Q: A lone phenylalanine sits among acidic and aliphatic residues on a helical stretch of the H-NS histone family protein from Acinetobacter baumannii. An antibody Fv is modelled against it.

The target sequence is: MSLDAAKEQVQELSINDLLDLQLFIDEVIQVKKDEAINDAIKPLQELADKLHISLDEILGKNKPKRSGGRTPKSELKVTHRSKTNPELVWSGRGNRPKWLRDELEKGANLDDFKV

The starting Fv is: VH: QVQLTESGPGLVAPSQSLSITCTVSGFSLTDSAVHWVRQPPGKGLEWLVVISGDDYTSYNSALKSRLSISKDNSKSQVFLKMNSLQTDDTAMYYCARGYGGGYWGQGTTLTVSS VL: DIELTQSPATLSVTPGDSVSLSCRASQSVDNRLHWYQQKSHESPRLLIKYASTLESGIPSRFSGSGSGTDFTLSINSVETEDFGMYFCQQQEKYPKTFGGGTKLEIK

A model of the two together, with the target as the first chain:
């Protein structure tokens, strides 16, 4: 359907339908953005797989993390670490992170993750 | 009069698979995305997955290996499957319409326990 | 992933007080930030959509402001029915993410 045809059809809609259509258009835009990003990344992911390296290494993201956001984990003393993702850490202070709470709910012991 | 209703098994043993159905009314699944969100008891909300009107899917990366989503447009149903359940998958599971923001199901409780 | 940080974690007030709840995003979400209320044993209830638009049926004592990374939910003259959890949620990009919540409780 052409944009000109869509503009003509839109003028036939009621006010309430037009307002609902605005919300729908925003959703379609978000879906299309996510799809376009993933399509652009897909050939890089395939290359990473062939080379047996991570996508982050191809994108140059395998640098040490800087502080920022909630948790500058690379700058804190680490007392606990996930066995499945070494970037998931905890300083032993404050609230337990989600990765650790999830492991404890599975029946793991806190001491299982001590570094 | 948009409505979403979840239905699921309630209680499942560890290592088993989950299958939950979201039944919708008041809109077509070809027109809108449907999301799944879960909430462990006493905890916050975790987004799981979306299926769009055009069947595009996007998954929470931490759970992607265990999740799948599908739908049947003619039956107005969206299906969530999760493999290899553990006790930390115990939560309230919600489906929600992607736009408009205010259309959530009442949720269905999943308890994973031996 | 876009992180949403809500503060304070808990807000203790007397009915009639006016309050403000904060939500901060790790990157811009433009105006695609929504506010939900959740009472015990209920699904989330949409209060504010797109930062500042009041959802139909929500009392006018609720209002939202902000754009980009800093957002505020305000409740003018808190009523006893307003106690519960409040979450922000971003709809800028996938994965959709939620804040950790602010508990509004009676003092």
């Amino acid at each position: 359907m052409s944009l000109d045809a869509a503009k003509e059809q839109v003028q036939e809609l009621s006010i309430n339908d037009l307002l609902d259509l605005q919300l729908f258009i925003d959703e379609v835009i978000q879906v299309k953005k996510d799809e376009a990003i993933n399509d652009a990344i897909k050939p890089l992911q395939e290359l990473a797989d062939k080379l047996h390296i991570s996508l982050d290494e191809i994108l140059g993201k395998n640098k040490p993390k800087r502080s920022g956001g909630r948790t500058p984990k690379s700058e804190l003393k680490v007392t606990h670490r996930s066995k499945t993702n070494p970037e998931l850490v905890w300083s032993g202070r404050g609230n337990r992170p989600k990765w650790l709470r999830d492991e404890l709910e599975k029946g793991a012991n806190l001491d299982d993750f001590k570094v | 009069q948009v409505q979403l209703t979840e239905s699921g098994p309630g209680l499942v043993a560890p290592s088993q698979s989950l299958s939950i159905t979201c039944t919708v009314s008041g809109f077509s699944l070809t027109d809108s995305a449907v999301h799944w969100v879960r909430q462990p008891p006493g905890k916050g909300l975790e987004w799981l997955v979306v299926i769009s009107g055009d069947d595009y899917t996007s998954y929470n990366s931490a759970l992607k290996s265990r999740l799948s989503i599908s739908k049947d447009n003619s039956k107005s149903q969206v299906f969530l499957k999760m493999n290899s359940l553990q006790t930390d998958d115990t939560a309230m599971y919600y489906c929600a319409r992607g736009y408009g923001g205010g259309y959530w199901g009442q949720g269905t409780t999943l308890t994973v326990s031996s | 992933d876009i992180e949403l940080t809500q503060s304070p974690a808990t807000l203790s007030v007397t009915p009639g007080d006016s309050v403000s709840l904060s939500c901060r995003a790790s990157q811009s979400v433009d105006n695609r930030l929504h506010w939900y209320q959740q009472k015990s044993h209920e699904s989330p209830r949409l209060l504010i959509k797109y930062a500042s638009t009041l959802e139909s049926g929500i009392p006018s004592r609720f209002s939202g402001s902000g754009s980009g990374t800093d957002f505020t939910l305000s409740i003018n003259s808190v009523e006893t029915e307003d106690f519960g959890m409040y979450f922000c949620q971003q709809q800028e990009k996938y994965p959709k993410t939620f804040g950790g919540g602010t508990k509004l409780e009676i003092k």

How should I read what follows?

A: Every structure and outcome reflects how a prediction model sees the interface, and none is a laboratory measurement. Numbering runs sequentially along each chain. Binder residues carry VH or VL, and the others belong to the target.

Q: The first step combines VH Ser32Arg, Tyr99Asn and Gly100Met. What happens?

A: In CDR-H3, VH Tyr99 lies against Asp20, Leu23, Phe24 and Glu27, hydrogen-bonding to Asp20 and, through its backbone, to Glu27. VH Ser32 grazes Glu27, and VH Gly100 grazes Leu23. Predicted affinity falls. No reliable pose emerges, and the three effects cannot be separated.

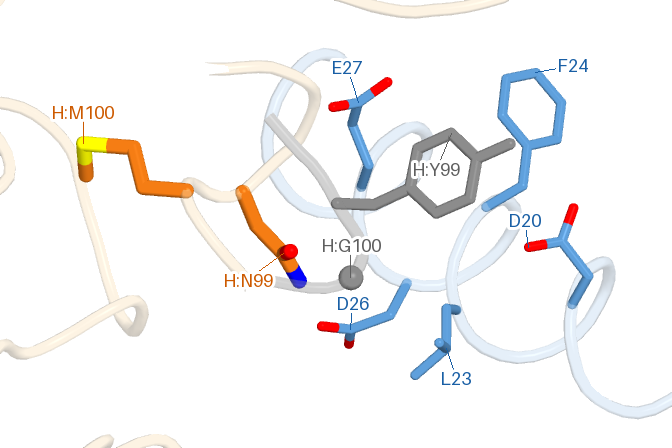
VH Tyr99Asn and Gly100Met are overlaid on the earlier pose near Asp20, Leu23, Phe24 and Glu27, with old side chains gray, new ones orange and target residues blue. Dashes in these pictures mark polar contacts in a single prediction; only those that persist from model to model count as bonds in the text.

Q: What about VL Lys96Tyr?

A: This CDR-L3 lysine only brushes Gln30. The variant is inferior by the score. The new ring and VL Tyr94 both pack against Gln30, but VH Tyr99 loses its bond to Asp20 and VH Ser52 leaves Val31. Those losses may outweigh the gain in this setting.

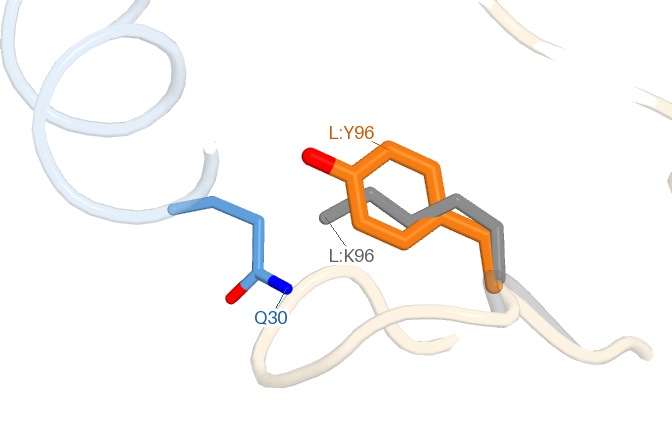
VL Lys96Tyr appears beside Gln30, with the old binder laid onto the new pose.

Q: And VH Tyr56Asn?

A: In CDR-H2, VH Tyr56 covers Val31, Asp34 and Glu35 and hydrogen-bonds to Asp34 and Asn38. The variant is less likely to bind, by the model, and cannot be placed confidently. A small polar amide is probably a poor cover for hydrophobic Val31.

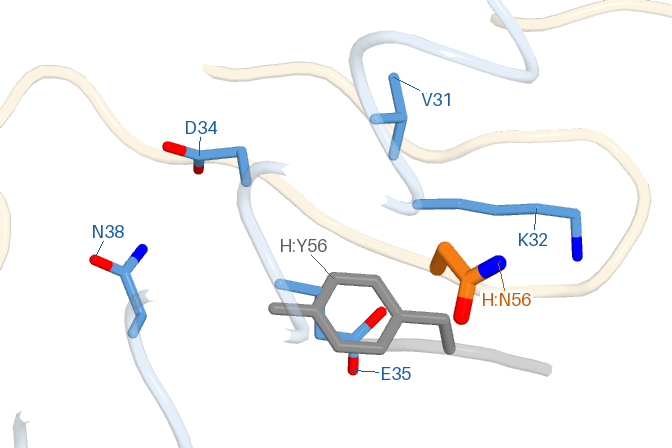
VH Tyr56Asn is shown with Val31, Asp34, Glu35 and Asn38.

Q: What does VH Tyr99Thr do?

A: It removes the ring spanning Asp20, Leu23, Phe24 and Glu27. Predicted affinity falls sharply, leaving no dependable pose. Threonine cannot reach as far, and presumably nothing in this design makes up for the lost packing.

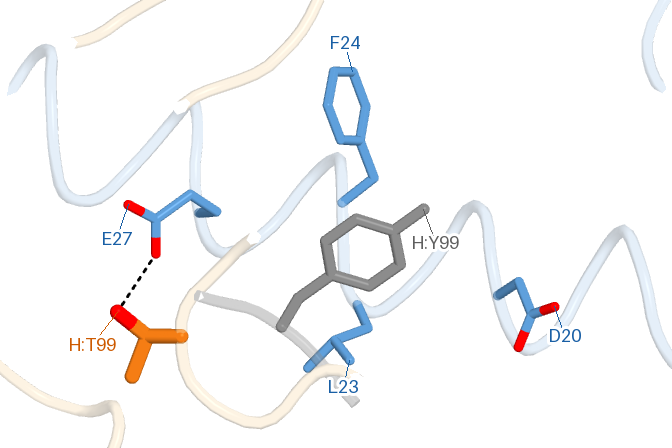
VH Tyr99Thr is shown with Asp20, Leu23, Phe24 and Glu27.

Q: Next come VH Tyr56Val, VH Tyr99Trp and VL Tyr94Gly. How do they fare?

A: Both VH tyrosines have their starting contacts, and VL Tyr94 rests on Val31 and Asp34. The result is far inferior by the score, with no settled placement. Changing three contacting rings at once may disturb too much of the interface.

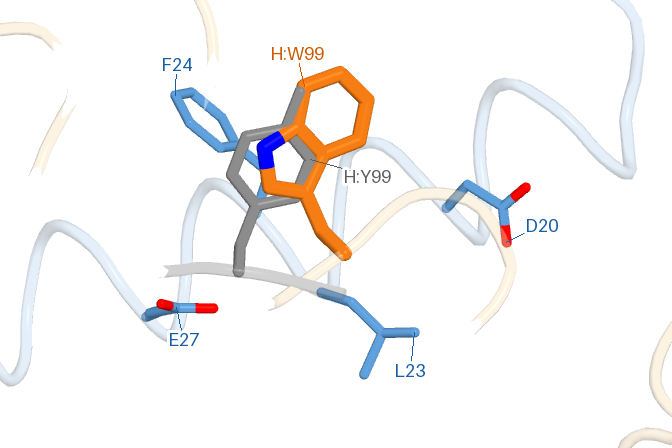
VH Tyr99Trp is shown with Asp20, Leu23, Phe24 and Glu27.

Q: What about VH Ala33Leu, Tyr56Ile and Tyr99Gly?

A: The same two VH tyrosines are replaced, along with VH Ala33 in CDR-H1, which touches Glu27 and bonds to it through the backbone. Predicted affinity rises, and this becomes the current lead.

VH Leu33 gives up that bond but packs on Phe24 and Glu27. VH Ile56 keeps Val31 and Glu35 without the tyrosine's hydrogen bonds, and VH Gly99 retains the backbone bond to Glu27. Elsewhere, VH His35 bonds to Glu27, VH Asp54 forms a salt bridge with Lys32, and VH Ser58 packs on Asp34, while VH Ser52 slips from Val31. Leucine plausibly takes over Phe24 as glycine opens room, though no substitution earns the credit alone.

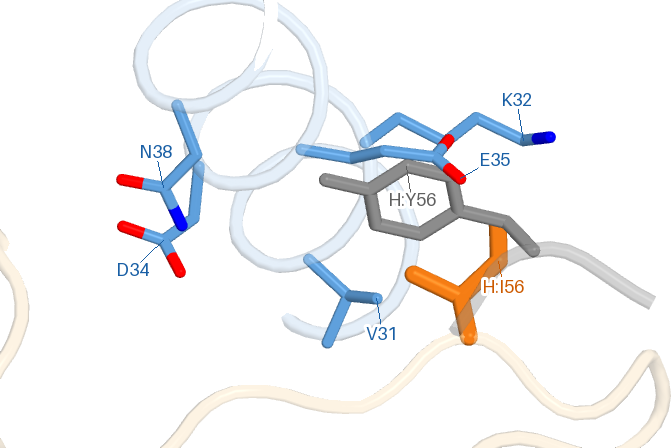
VH Tyr56Ile is shown with Val31, Lys32, Asp34, Glu35 and Asn38.

Q: From that lead, what do VH Ser52Lys, Ser58Glu and Gly99Leu do?

A: VH Ser52 skims Val31, VH Ser58 hydrogen-bonds to Asp34, and VH Gly99 holds Glu27 by its backbone. The variant is much less likely to bind, by the model, and its pose is uncertain. Glutamate could repel Asp34, and the larger side chains could crowd the helix.

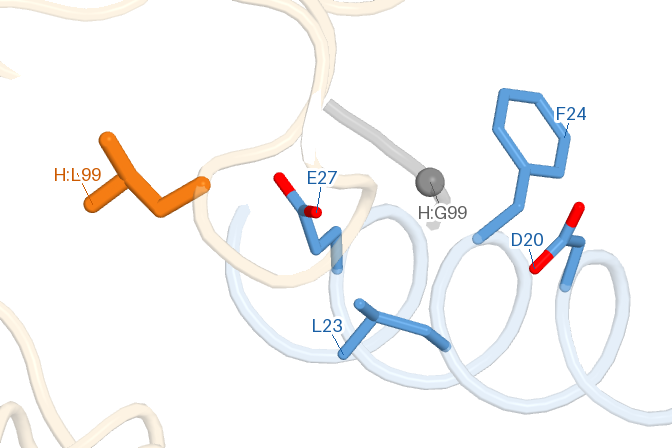
VH Gly99Leu is overlaid on the earlier pose near Asp20, Leu23, Phe24 and Glu27.

Q: And VH Leu33Tyr, VH Gly99Asn and VL Gln91Ile?

A: VH Leu33 lies on Phe24 and Glu27, and VH Gly99 bonds to Glu27. VL Gln91 also touches Glu27, with a backbone bond to Gln30. Predicted affinity falls steeply, and no trustworthy pose remains. All three border Glu27, so crowding there is one possible cause.

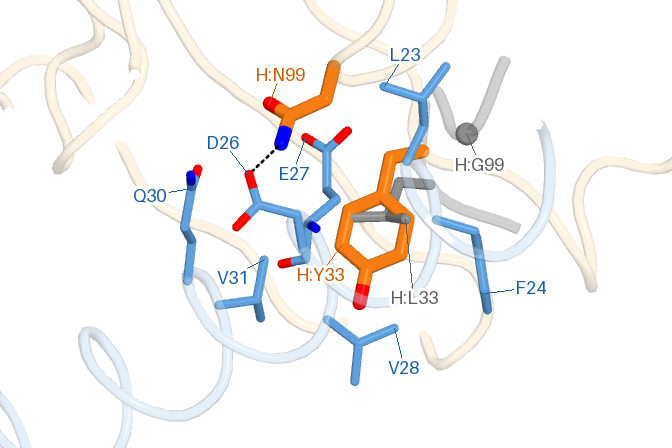
VH Leu33Tyr and Gly99Asn are shown with Leu23, Phe24, Glu27 and neighboring residues.

Q: What happens with VL Arg32Lys?

A: This CDR-L1 arginine forms a salt bridge with Asp26. Predicted affinity is essentially unchanged, and the current lead stays. Lysine keeps the positive charge but hardly reaches Asp26, suggesting that the close pairing adds little.

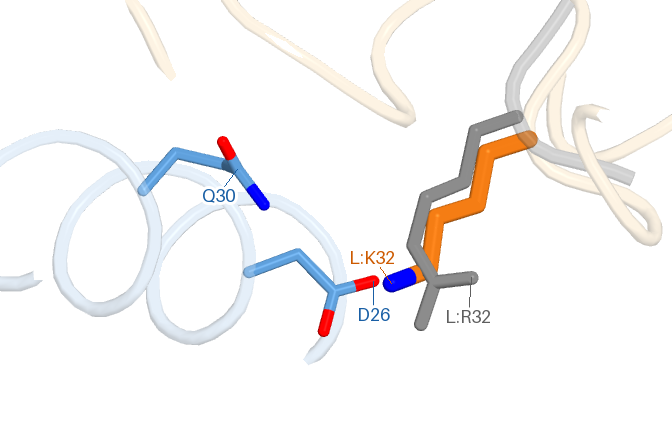
VL Arg32Lys is shown with Asp26 and Gln30.

Q: How about VH Gly99Tyr, VH Gly101Leu and VL Glu92Asn?

A: Each old residue makes a backbone hydrogen bond, to Glu27, Asp20 and Gln30 respectively. This combination is inferior by the score. VH Tyr99 keeps its bond and packs on Leu23 and Phe24, and VL Lys49 picks up Leu23. However, VH Leu101 and VL Asn92 make no lasting contact, so the extra packing may not repay the lost bonds.

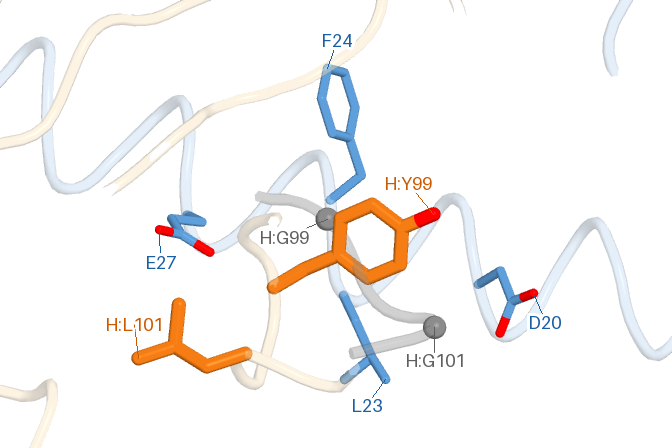
VH Gly99Tyr and Gly101Leu are shown with Asp20, Leu23, Phe24 and Glu27.

Q: What follows from VH Leu33Lys, VH Ile56Tyr and VL Lys93Val?

A: VH Leu33 covers Phe24 and Glu27, VH Ile56 covers Val31 and Glu35, and VL Lys93 just reaches Gln30. By the model, the variant is far less likely to bind, and it finds no convincing pose. Since the starting design accommodates VH Tyr56, a charge beside Phe24 is a reasonable, unproven suspect.

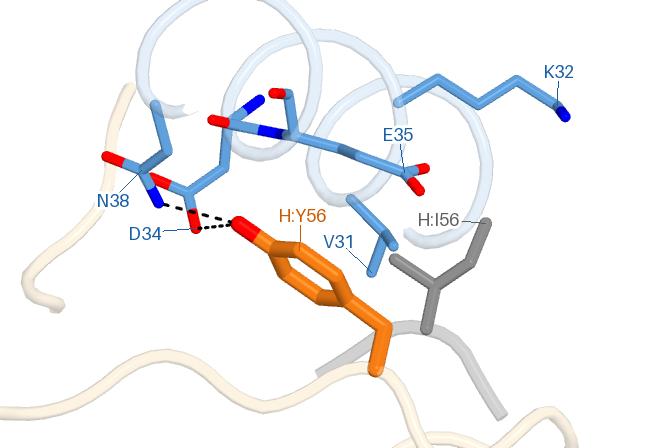
VH Ile56Tyr is shown with Val31, Lys32, Asp34, Glu35 and Asn38.

Q: And VH Leu33Lys with Ile56Ser and Ser58His?

A: These replace the side chains on Phe24 and Val31, plus the hydroxyl bonded to Asp34. Predicted affinity falls heavily, again without a clear pose. Losing both hydrophobic contacts may be responsible. Lysine might seem to suit Glu27, but neither variant carrying VH Lys33 supports that idea.

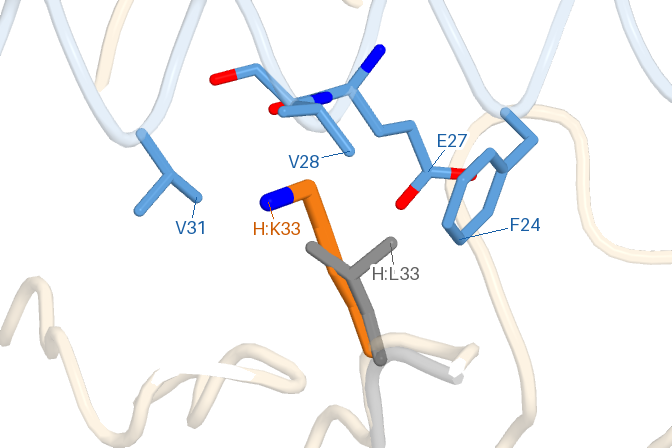
VH Leu33Lys is overlaid on the earlier pose near Phe24, Glu27, Val28 and Val31.

Q: What does VL Lys96Tyr do in the current lead?

A: Here the lysine forms a salt bridge with Glu27. The variant is superior by the score and becomes the current lead. Tyrosine now hydrogen-bonds to Gln30 as well as packing on it. VL Gln91 gains a bond to Glu27, VL Tyr94 to the backbone of Val31, and VH Gly100 to the backbone of Asp20, while VH Ser58 loses some packing on Asp34.

The same substitution lowers predicted affinity in the starting design, so context matters. The reworked VH loops probably let the ring settle without sacrificing the hold on Asp20.

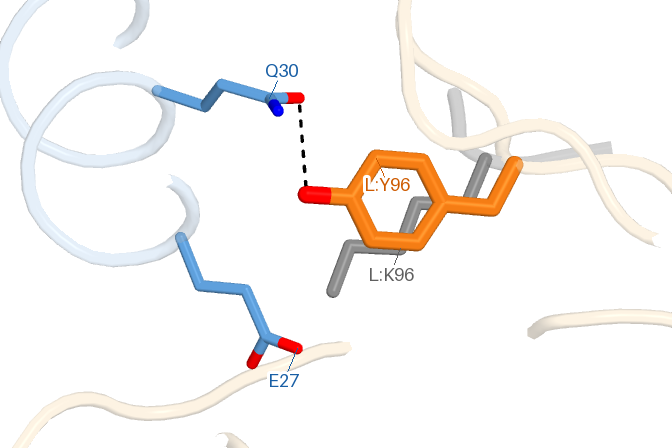
VL Lys96Tyr is shown with Glu27 and Gln30.

Q: What about VH Gly100Pro, VL Arg32Lys and VL Gln91Arg?

A: VH Gly100 bonds backbone to backbone with Asp20, VL Arg32 pairs with Asp26, and VL Gln91 bonds to Glu27 and Gln30. Predicted affinity falls a long way. VL Arg91 bridges to Glu27, touches Leu23 and keeps the Gln30 bond, but VL Lys32 scarcely meets Asp26. Proline, which has no backbone NH, merely leans on Asp20. VH Gly101 also loses its Asp20 bond, VL Lys49 leaves Leu19, and VL Tyr50 stops packing on Asp26. With VL Arg32Lys about neutral earlier, the other two are likelier causes.

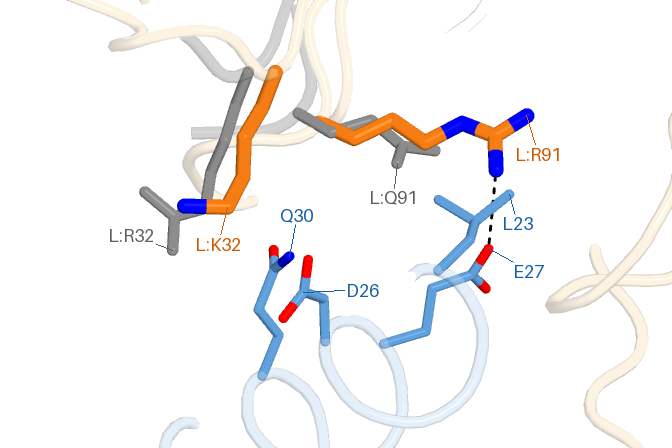
VL Gln91Arg and Arg32Lys are shown with Leu23, Asp26, Glu27 and Gln30.

Q: And VH Ser32Ile, VH Gly100His and VL Tyr50Leu?

A: VH Ser32 grazes Phe24, and VH Gly100 holds Asp20. In CDR-L2, VL Tyr50 lies across Gln22, Leu23 and Asp26, bonding to Asp26 and the Gln22 backbone. The variant is less likely to bind, by the model. VH Ile32 still only grazes Phe24, VH His100 has no stable contact, and VL Leu50 keeps just Leu23. VH Gly101 releases Asp20, and VL Lys49 and Thr53 leave Leu19, the lysine moving to Leu23. This end of the interface appears to loosen.

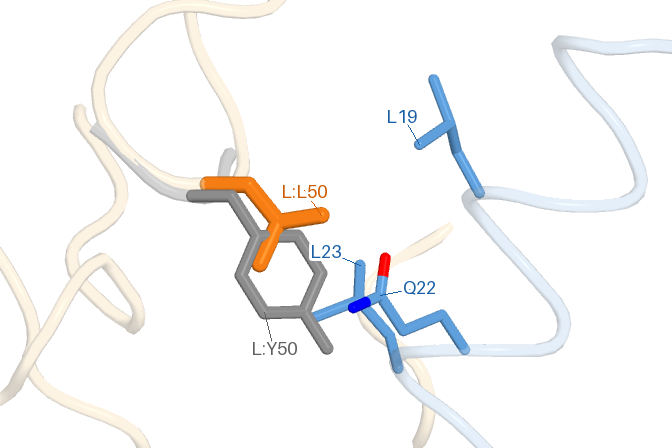
VL Tyr50Leu appears near Leu19, Gln22 and Leu23, with the old binder laid onto the new pose.

Q: Which design comes out best?

A: The one carrying VH Ala33Leu, Tyr56Ile and Tyr99Gly with VL Lys96Tyr. It is far superior to the start by the score, though its predicted interface is only moderately confident.

Its sequence is: VH: QVQLTESGPGLVAPSQSLSITCTVSGFSLTDSLVHWVRQPPGKGLEWLVVISGDDITSYNSALKSRLSISKDNSKSQVFLKMNSLQTDDTAMYYCARGGGGGYWGQGTTLTVSS VL: DIELTQSPATLSVTPGDSVSLSCRASQSVDNRLHWYQQKSHESPRLLIKYASTLESGIPSRFSGSGSGTDFTLSINSVETEDFGMYFCQQQEKYPYTFGGGTKLEIK

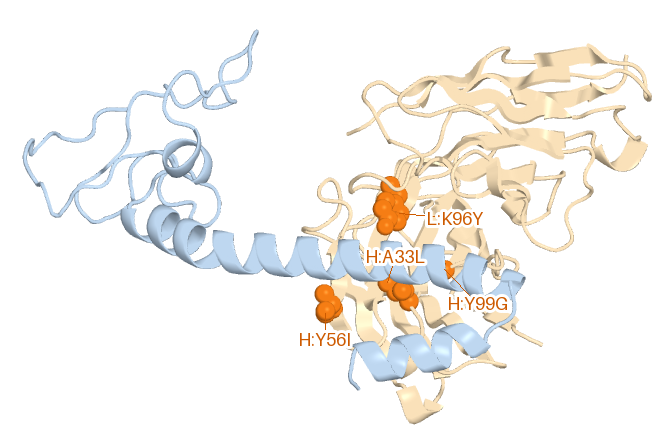
The final complex shows the target in pale blue, the binder in pale orange and side chains that differ from the start as orange spheres.

Q: So what does this target want from a binder?

A: The predictions favor aliphatic side chains on its hydrophobic spots, with VH Leu33 on Phe24 and VH Ile56 on Val31. Alongside these, they favor glycines at VH 99 to 101, whose backbone bonds to Glu27 and Asp20. Tyrosines suit places needing both packing and hydrogen bonds: VL Tyr50 at Gln22, Leu23 and Asp26, VL Tyr94 at Val31, and VL Tyr96 at Gln30 once VH is reworked. Polar partners complete the modelled interface, with VH His35 and VL Gln91 at Glu27, VH Ser58 at Asp34, and VH Asp54 at Lys32.

Mostly on evidence from combined substitutions, the predictions disfavor lysine at VH 33, small polar residues at VH 56, and bulk or proline in the glycine run. They also disfavor removing VH Tyr99 without other cover for Phe24. Although the site is acidic, a salt bridge alone does not assure higher predicted affinity.